# Substitutions in a minibinder against peptidase M20 domain-containing protein C757.05c

The target was peptidase M20 domain-containing protein C757.05c from *Schizosaccharomyces pombe*.

Target sequence: GPLNFGYLSWGQHSILEQDSVQLISHQSLLPAGDNLISLHKSLVEIESLGGNEVNVSDFLKSYLESKGLTVELQRVSSNPTVRDNVYAYLGSQRNTKVVLTSHIDTVNPFLPYYIEGDKIHGRGSCDAKSSVAAQIFAMLELMSEGKVQEGDLSLLFVVGEEIDGIGMKTVANKLNADWEVAIFGEPTENKLGVGHKGNFRFDVYAHGKACHSGYPQEGFSAIEFLLRQCVKLMDTDLPKSKLLGPSTINIGTIEGGAAANILAAEAKAEVFIRVAEDIETIRDIAEDLFDTEHSEIKVIQYSPPQYLDYDIPGMDTVVLAYATDIPYLSDRKMKIYLFGPGSIREAHGPNEYVTFSQLFEGLNGYKRMVMYNLR

Starting minibinder: DIVEITVTYTVNGREETYTYSWENPRQSIYFILILLHKIARRGAKEVTITVTSEDPEALERLAEEIKEALEKLGYKSVEITVEGNKVTITAKE

The two are predicted to dock like this:
Amino acid sequence: GPLNFGYLSWGQHSILEQDSVQLISHQSLLPAGDNLISLHKSLVEIESLGGNEVNVSDFLKSYLESKGLTVELQRVSSNPTVRDNVYAYLGSQRNTKVVLTSHIDTVNPFLPYYIEGDKIHGRGSCDAKSSVAAQIFAMLELMSEGKVQEGDLSLLFVVGEEIDGIGMKTVANKLNADWEVAIFGEPTENKLGVGHKGNFRFDVYAHGKACHSGYPQEGFSAIEFLLRQCVKLMDTDLPKSKLLGPSTINIGTIEGGAAANILAAEAKAEVFIRVAEDIETIRDIAEDLFDTEHSEIKVIQYSPPQYLDYDIPGMDTVVLAYATDIPYLSDRKMKIYLFGPGSIREAHGPNEYVTFSQLFEGLNGYKRMVMYNLR
Amino acid sequence: DIVEITVTYTVNGREETYTYSWENPRQSIYFILILLHKIARRGAKEVTITVTSEDPEALERLAEEIKEALEKLGYKSVEITVEGNKVTITAKE
């Protein structure tokens, strides 16, 4: 059939390159029936801009029930519109060892579905309906192969990731299902996300007592104090993360004083630390240096580094620059993975797409990750 | 020179272990001192620190500085065990 040409295998990928002769119409390559590509098409064609996810939730409920799964719609909100998360599993056991999870909302604006060469275009075709489709087919194939049974694997599809995070927040607080492993779908080019550095940004305000510079014992220089403390900070060797690399310290601005012949009564610095490891101890250091009788600290941004599991042999890894819903579940005692088809660079843009090979590699990746964690 | 430090302690019946690494550190003790102070304030009765470095002078200096810091924090029994490029410091209340 049409899918045997190159969209489904690396050996046929070169036939789809622009330098090769187009052998058949791309419309004739569309598979008929119920398969990964047709499911992906159905999902992308249902508009699900953030806040307007009900039609894709209803579609998923019907689709997954038709495959023999038990499906729960979890009401997230009813006002102004119904918004439901979708939770699916085999039989009656709601707690499973592994959950495959992705979001079903997309960013603005809607973009229509179409195929051009090896690319499947449309809003959400990459982020994250590619993961949704691949995760569903990973479960369905493992079921048909007899490799998963009740209690092994579930599917969780949430609303609102791109706008407010309310879907996963509602899961964390109210779904009352337990998992040992969660596999989150986002565009990672089919690589395991290992994490990203945190951000610790703060201002320091130093206070002194002005006096003539010839009689410094009669005052206290805010500038001298601040400079000495900033040097101590910069001389502090912060630990390196094996995965994320080094932390960095930047004194971005420093200012103070009125005139050369007057000890400075006031001084200020703006500090930005890119945190690789242990933001709490780094904050303790900042407070020890700057939260004193001579100064105070104002925290502007305090965001820990995000670390993930990536222990599956033979899979490539990537450090990610974007945020996910993972933090809503990060305090649970479980393994957390991040993996999915396509590139974030294309995901929110005007030409969003995923390739056929990326979808099938993603499907195979999810099957591998599930089987690794069920062993 | 990579300096690696592993810290293990028990608080509220739960054992915690953390590993930190520095590449060519010039002055790593301040971070460690703040960390140890936090551990002591949480009530850890026993702390084990393992330091690994290929630089024997750095290893010796860090071990003595850590021992001194633990003694100042009130640990009464602080023992150092040396094993090649690895030093283990065990502190007990």
């Amino acid at each position: 059939g049409p899918l045997n040409f190159g969209y489904l295998s690396w050996g046929q990928h070169s036939i789809l390159e622009q330098d090769s002769v187009q052998l058949i119409s791309h419309q004739s390559l569309l598979p008929a029936g119920d398969n990964l590509i047709s499911l992906h098409k159905s999902l992308v064609e249902i508009e699900s801009l953030g806040g307007n996810e009900v039609n894709v939730s209803d579609f998923l409920k019907s689709y997954l029930e038709s495959k023999g799964l038990t499906v729960e719609l979890q009401r997230v909100s009813s006002n102004p519109t119904v918004r439901d998360n979708v939770y699916a599993y085999l039989g009656s056991q709601r707690n499973t060892k592994v959950v495959l999870t992705s979001h079903i909302d997309t960013v603005n604006p809607f973009l229509p579905y179409y195929i051009e060469g090896d690319k499947i275009h449309g809003r959400g075709s990459c982020d994250a309906k590619s993961s949704v489709a691949a995760q569903i087919f990973a479960m369905l194939e493992l079921m048909s192969e007899g490799k998963v049974q009740e209690g092994d694997l579930s599917l969780l599809f949430v609303v609102g990731e791109e706008i407010d995070g309310i879907g996963m927040k509602t899961v964390a607080n109210k779904l009352n299902a337990d998992w040992e492993v969660a596999i989150f779908g986002e565009p990672t080019e089919n690589k395991l996300g290992v994490g990203h550095k945190g951000n610790f940004r703060f201002d320091v305000y130093a206070h002194g007592k002005a006096c003539h510079s010839g009689y410094p014992q009669e005052g206290f220089s805010a500038i001298e104090f601040l400079l000495r403390q900033c040097v101590k900070l910069m001389d502090t060797d912060l630990p390196k993360s094996k995965l994320l690399g080094p932390s960095t310290i930047n004194i971005g601005t420093i200012e103070g004083g009125a005139a050369a012949n007057i000890l400075a009564a006031e001084a200020k610095a703006e500090v930005f630390i890119r945190v690789a490891e242990d933001i709490e101890t780094i904050r303790d250091i900042a407070e020890d240096l700057f939260d004193t009788e001579h100064s105070e600290i104002k925290v502007i941004q305090y965001s820990p580094p995000q670390y993930l599991d990536y222990d599956i042999p033979g899979m490539d890894t990537v450090v990610l620059a974007y945020a996910t819903d993972i933090p809503y579940l990060s305090d649970r005692k479980m393994k957390i993975y991040l993996f999915g088809p396509g590139s974030i660079r294309e995901a929110h843009g005007p030409n969003e797409y995923v390739t056929f090979s990326q979808l099938f590699e993603g499907l195979n990746g999810y099957k591998r990750m599930v089987m690794y964690n069920l062993r | 020179d990579i300096v690696e430090i592993t810290v293990t302690y028990t608080v509220n019946g739960r054992e915690e272990t953390y590993t930190y690494s520095w590449e060519n550190p010039r002055q790593s003790i301040y971070f460690i001192l703040i960390l140890l102070h936090k551990i002591a304030r949480r009530g850890a009765k026993e702390v084990t620190i393992t330091v690994t470095s290929e630089d024997p002078e750095a290893l010796e200096r860090l071990a003595e500085e850590i021992k001194e810091a633990l003694e100042k924090l009130g640990y009464k029994s602080v023992e150092i065990t040396v094993e090649g490029n690895k030093v283990t410091i065990t502190a007990k209340e």

All structures and binding effects described here were computed rather than measured.

## Helix 1 and strand 2

The S28->T variant was predicted to bind far worse than its parent, the starting design. S28, in binder helix 1, had only grazed target D237, yet threonine left the binder without a reliable pose. Branching at the β-carbon may have strained the helix, but the contacts did not explain the loss.

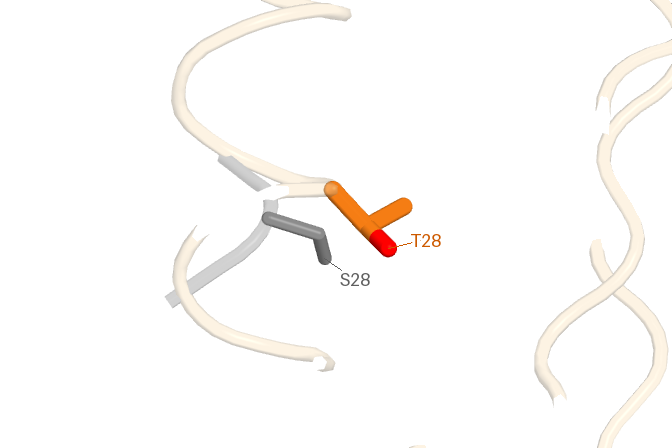
S28->T, with the parent overlaid on the new pose, the old side chain gray and the new one orange; target residues, blue elsewhere, are too distant to appear. Throughout, dashed lines are the polar contacts of just the one model drawn; the description keeps to bonds found in a majority of the models.

K38->E was computed to be detrimental to binding. In helix 1, the lysine had hydrogen-bonded to target T281 and formed a salt bridge with target D284. The variant adopted another pose, with the glutamate against target L29 and L30 and near the like-charged E141. Charge reversal presumably made the original acidic site repulsive.

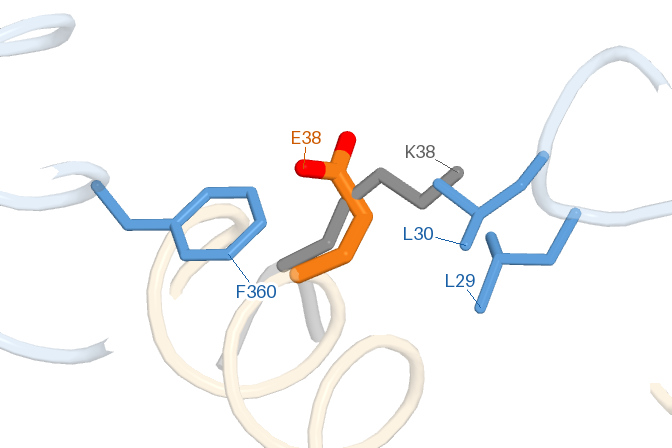
K38->E, with the parent overlaid on the new pose, beside target L29, L30 and F360.

For Y20->R, the prediction was much weaker binding. The tyrosine, on binder strand 2, had rested against target P239 and D278 and hydrogen-bonded to the latter. Arginine gave no dependable pose, suggesting that a charge complementary to the aspartate could not replace this packing.

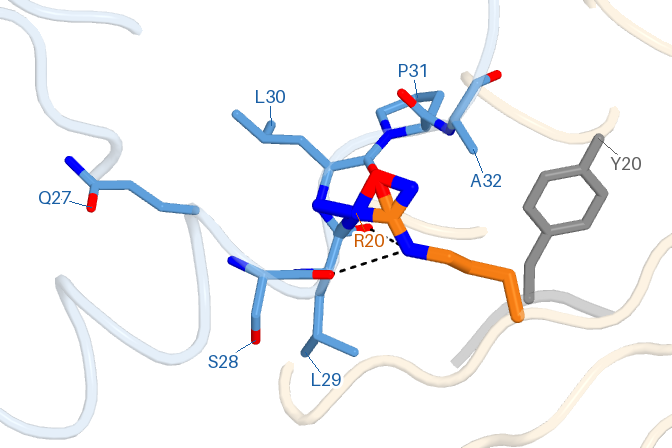
Y20->R, with the parent overlaid on the new pose, beside target Q27 through A32.

The modelled interaction also suffered greatly with Y20->A, and the binder could not be placed with confidence. A methyl group was probably too short to cover target P239, and it offered no hydrogen bond to target D278.

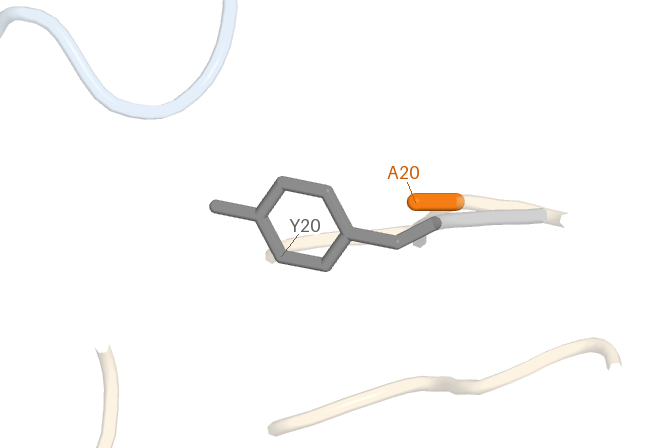
Y20->A, with the parent overlaid on the new pose and no target residue near enough to draw.

The K38->R variant was predicted to bind better and became the parent. Arginine kept the hydrogen bond to target T281 and the salt bridge to D284, while adding packing against target E280 and T281 and a salt bridge to E280. Its longer reach and broad guanidinium group apparently let it span both carboxylates on the target helix.

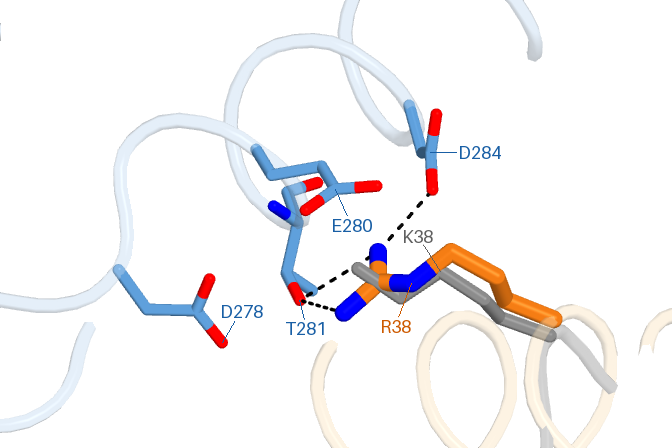
K38->R among target D278, E280, T281 and D284.

S21->F + I34->N was computed to be severely detrimental relative to this parent, and no trustworthy pose emerged. Binder S21 had made a backbone hydrogen bond with target K240, while binder I34 had lain against target D284, I285 and D288. Polar asparagine may have spoiled that helical packing, although the substitutions were not separated.

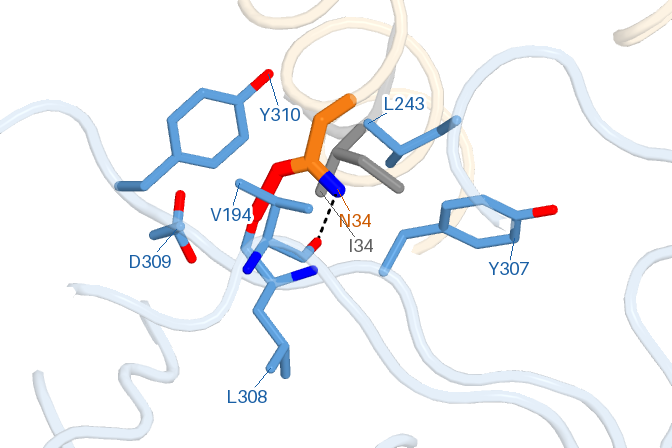
I34->N, with the parent overlaid on the new pose, near target V194, L243 and Y307 through Y310.

## The target loop and adjoining helix

For I2->E + S21->Y, the prediction was stronger binding, and both substitutions were carried forward. The tyrosine preserved the backbone bond to target K240 and added packing against target K242, plausibly because an aromatic ring suits the aliphatic stem of lysine. Binder loop position 2 made no steady contact before or after, while binder R42 gained a salt bridge to target E280. Neither substitution could be credited alone.

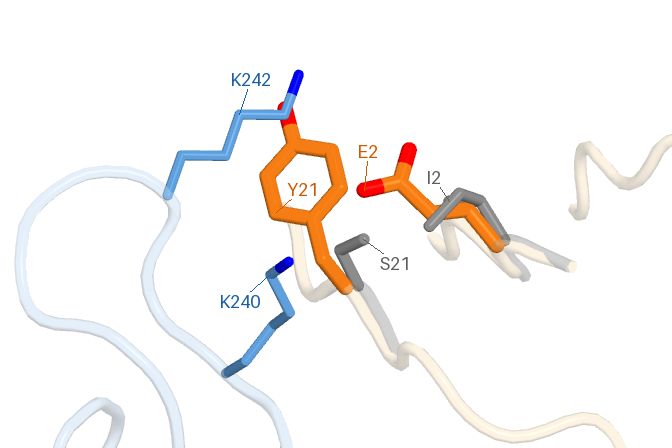
I2->E + S21->Y with target K240 and K242.

The modelled interaction was essentially unaffected by W22->M + F31->Y, and the parent was retained. On strand 2, methionine still touched target D237 and P239 but lost the tryptophan's contact with L238 and its hydrogen bond to the D237 backbone. On helix 1, tyrosine kept the phenylalanine's contacts with target P239, T281 and I285, reached L238 and hydrogen-bonded to D278. Binder Y20 lost its own bond to that aspartate, so gains and losses may have cancelled.

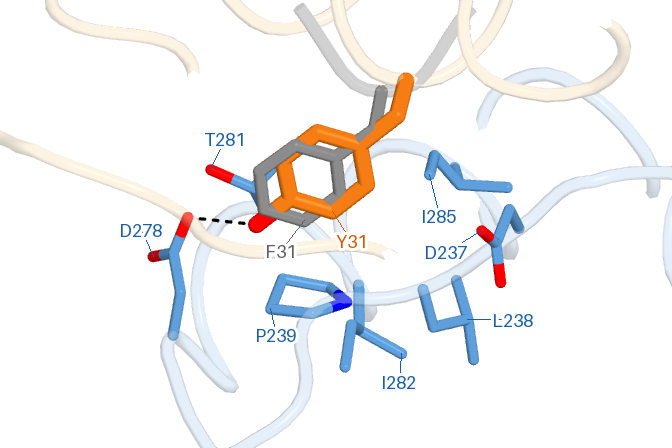
F31->Y among target L238, P239, D278, T281 and I285.

The Y21->S + S28->K variant was predicted to bind far worse and had no reliable pose. It removed the ring that had met target K242 and placed lysine where serine had skimmed target D237. Because earlier parents had docked with S21, suspicion fell on the lysine, though its effect was not isolated.

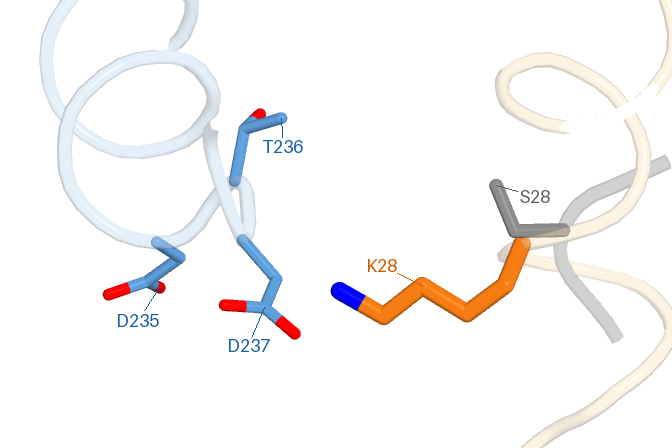
S28->K, with the parent overlaid on the new pose, near target D235, T236 and D237.

W22->M + Y30->H was computed to be neutral for binding and was not kept. Methionine covered target D237, L238 and P239 without the tryptophan's hydrogen bond. In helix 1, histidine retained the tyrosine's packing against target T236 and L289 and its hydrogen bond to D288, losing I285 but gaining a bond to T236. A smaller polar ring thus seemed adequate in this pairing.

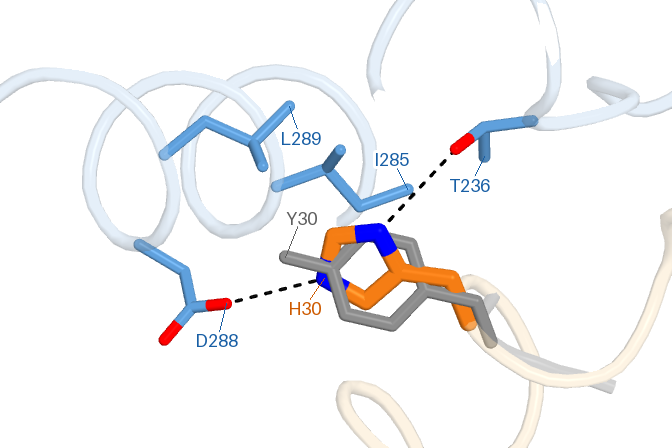
Y30->H beside target T236, I285, D288 and L289.

For Y20->L + S28->Y, predicted binding was about the same, and the parent stood. Leucine still lay against target P239 and D278, though it lost the tyrosine's hydrogen bond and its contact with target E277. Together with the arginine and alanine results, this suggested that position 20 chiefly needed hydrophobic bulk. Binder Y28 only brushed target D237, and its acceptance argued against size alone explaining the earlier losses there.

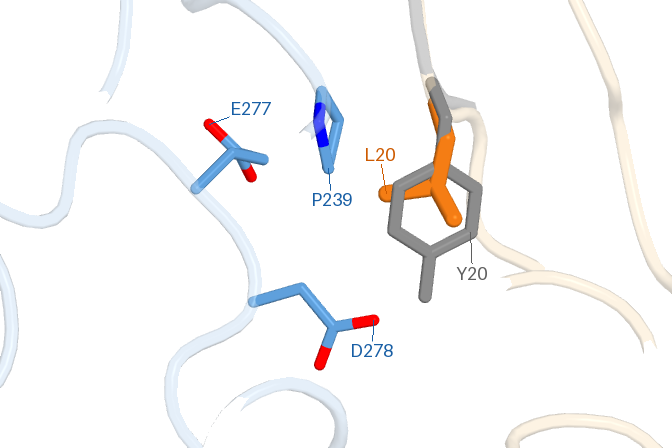
Y20->L beside target P239, E277 and D278.

The modelled interaction benefited from W22->F + Q27->K, which became the parent. Phenylalanine maintained the packing against target D237, L238 and P239 without the indole hydrogen bond. In helix 1, the glutamine backbone had bonded to target D237; lysine made a backbone-to-backbone bond there and also lay against target D235 and D237, whose acidity may have suited its charge. The backbones of binder E23 and N24 gained bonds to target D237, while binder R42 lost its salt bridge. The gain could be assigned only to the pair.

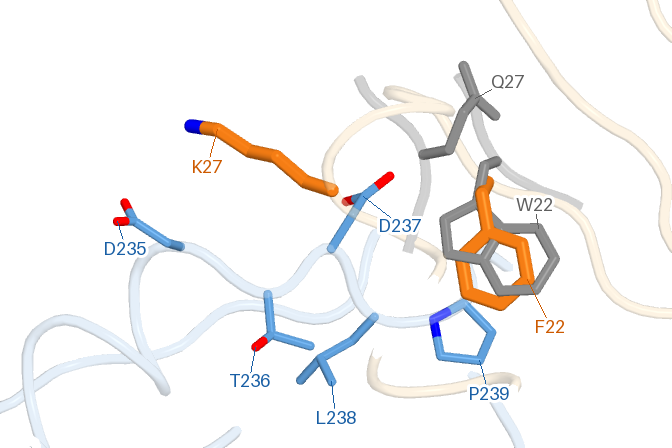
W22->F + Q27->K along target D235 through P239.

## The acidic face of the target helix

The K27->Y + R38->T variant was predicted to bind far worse. Tyrosine kept the backbone bond to target D237 but lost the packing against D235 and D237. Threonine merely hydrogen-bonded to target D284, where arginine had formed a salt bridge and also reached target E280 and T281. Removing positive charge from both acidic patches probably outweighed the new salt bridges from binder R41 and R42.

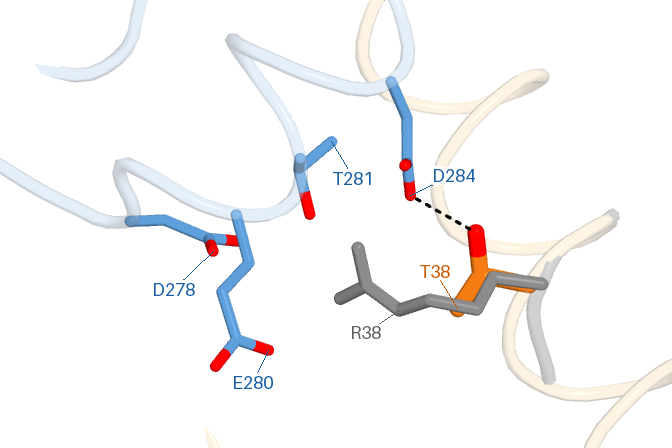
R38->T near target D278, E280, T281 and D284.

Y21->W + I34->K was computed to be neutral and was not adopted. Tryptophan reproduced the tyrosine's contacts with target K240 and K242. Lysine preserved the isoleucine's packing against target D284, I285 and D288 and added a salt bridge to D288. Meanwhile, binder R41 replaced R38 as the salt-bridge partner of target D284, suggesting that charge pairs were rearranged with little net benefit.

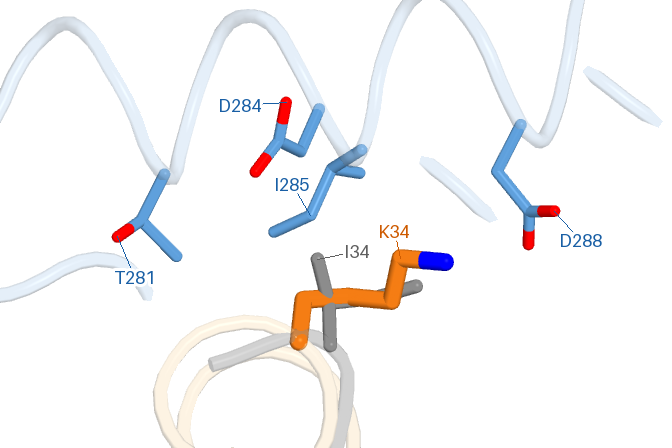
I34->K beside target T281, D284, I285 and D288.

For I34->H + R38->N, predicted binding was probably weaker, and the parent was retained. Histidine still met target I285 and D288 and hydrogen-bonded to D288, but lost contact with D284. Asparagine offered only a hydrogen bond to target D284. As with threonine, a short neutral residue may have replaced arginine poorly, although neither was tested alone.

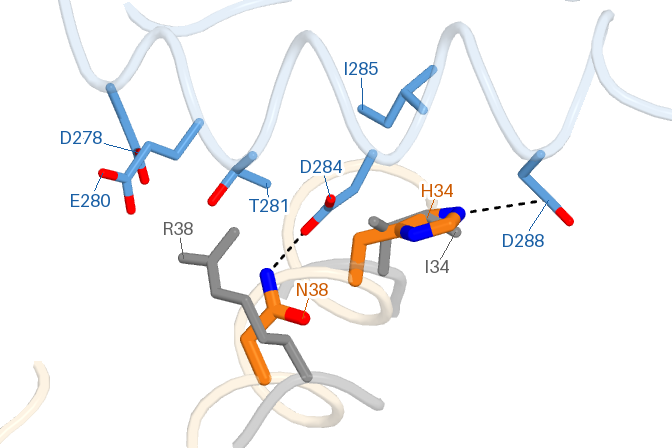
I34->H + R38->N facing target E280, T281, D284, I285 and D288.

## The interface as a whole

The best design carried I2->E + S21->Y + W22->F + Q27->K + K38->R and was predicted to bind far better than the start. In its confidently modelled interface, binder E2 also formed salt bridges with target K240 and K242.

Final sequence: DEVEITVTYTVNGREETYTYYFENPRKSIYFILILLHRIARRGAKEVTITVTSEDPEALERLAEEIKEALEKLGYKSVEITVEGNKVTITAKE

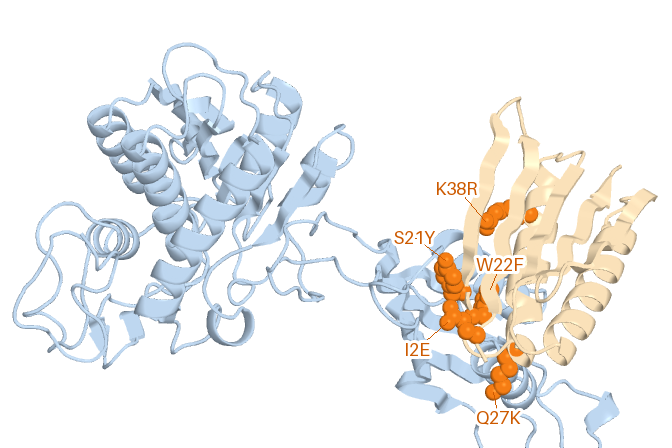
The final complex, with the target pale blue, the binder pale orange and side chains differing from the start as orange spheres.

Along the target loop from D237 to K242, the predictions favored backbone hydrogen bonds supported by hydrophobic bulk at binder position 20, an aromatic ring at 21 and a nonpolar side chain such as phenylalanine at 22. Charges were complementary in the best design, with binder E2 and E23 facing target lysines and binder K27 facing target aspartates.

Along the target helix, they favored a hydrogen-bonding ring at binder position 30, an aromatic residue at 31, aliphatic packing from isoleucine or lysine at 34, and arginine at 38, the only improvement isolated by a single substitution. They disfavored alanine or arginine at 20, threonine at 28 and glutamate at 38. Less directly, paired substitutions argued against lysine at 28, asparagine at 34 and short neutral residues at 38.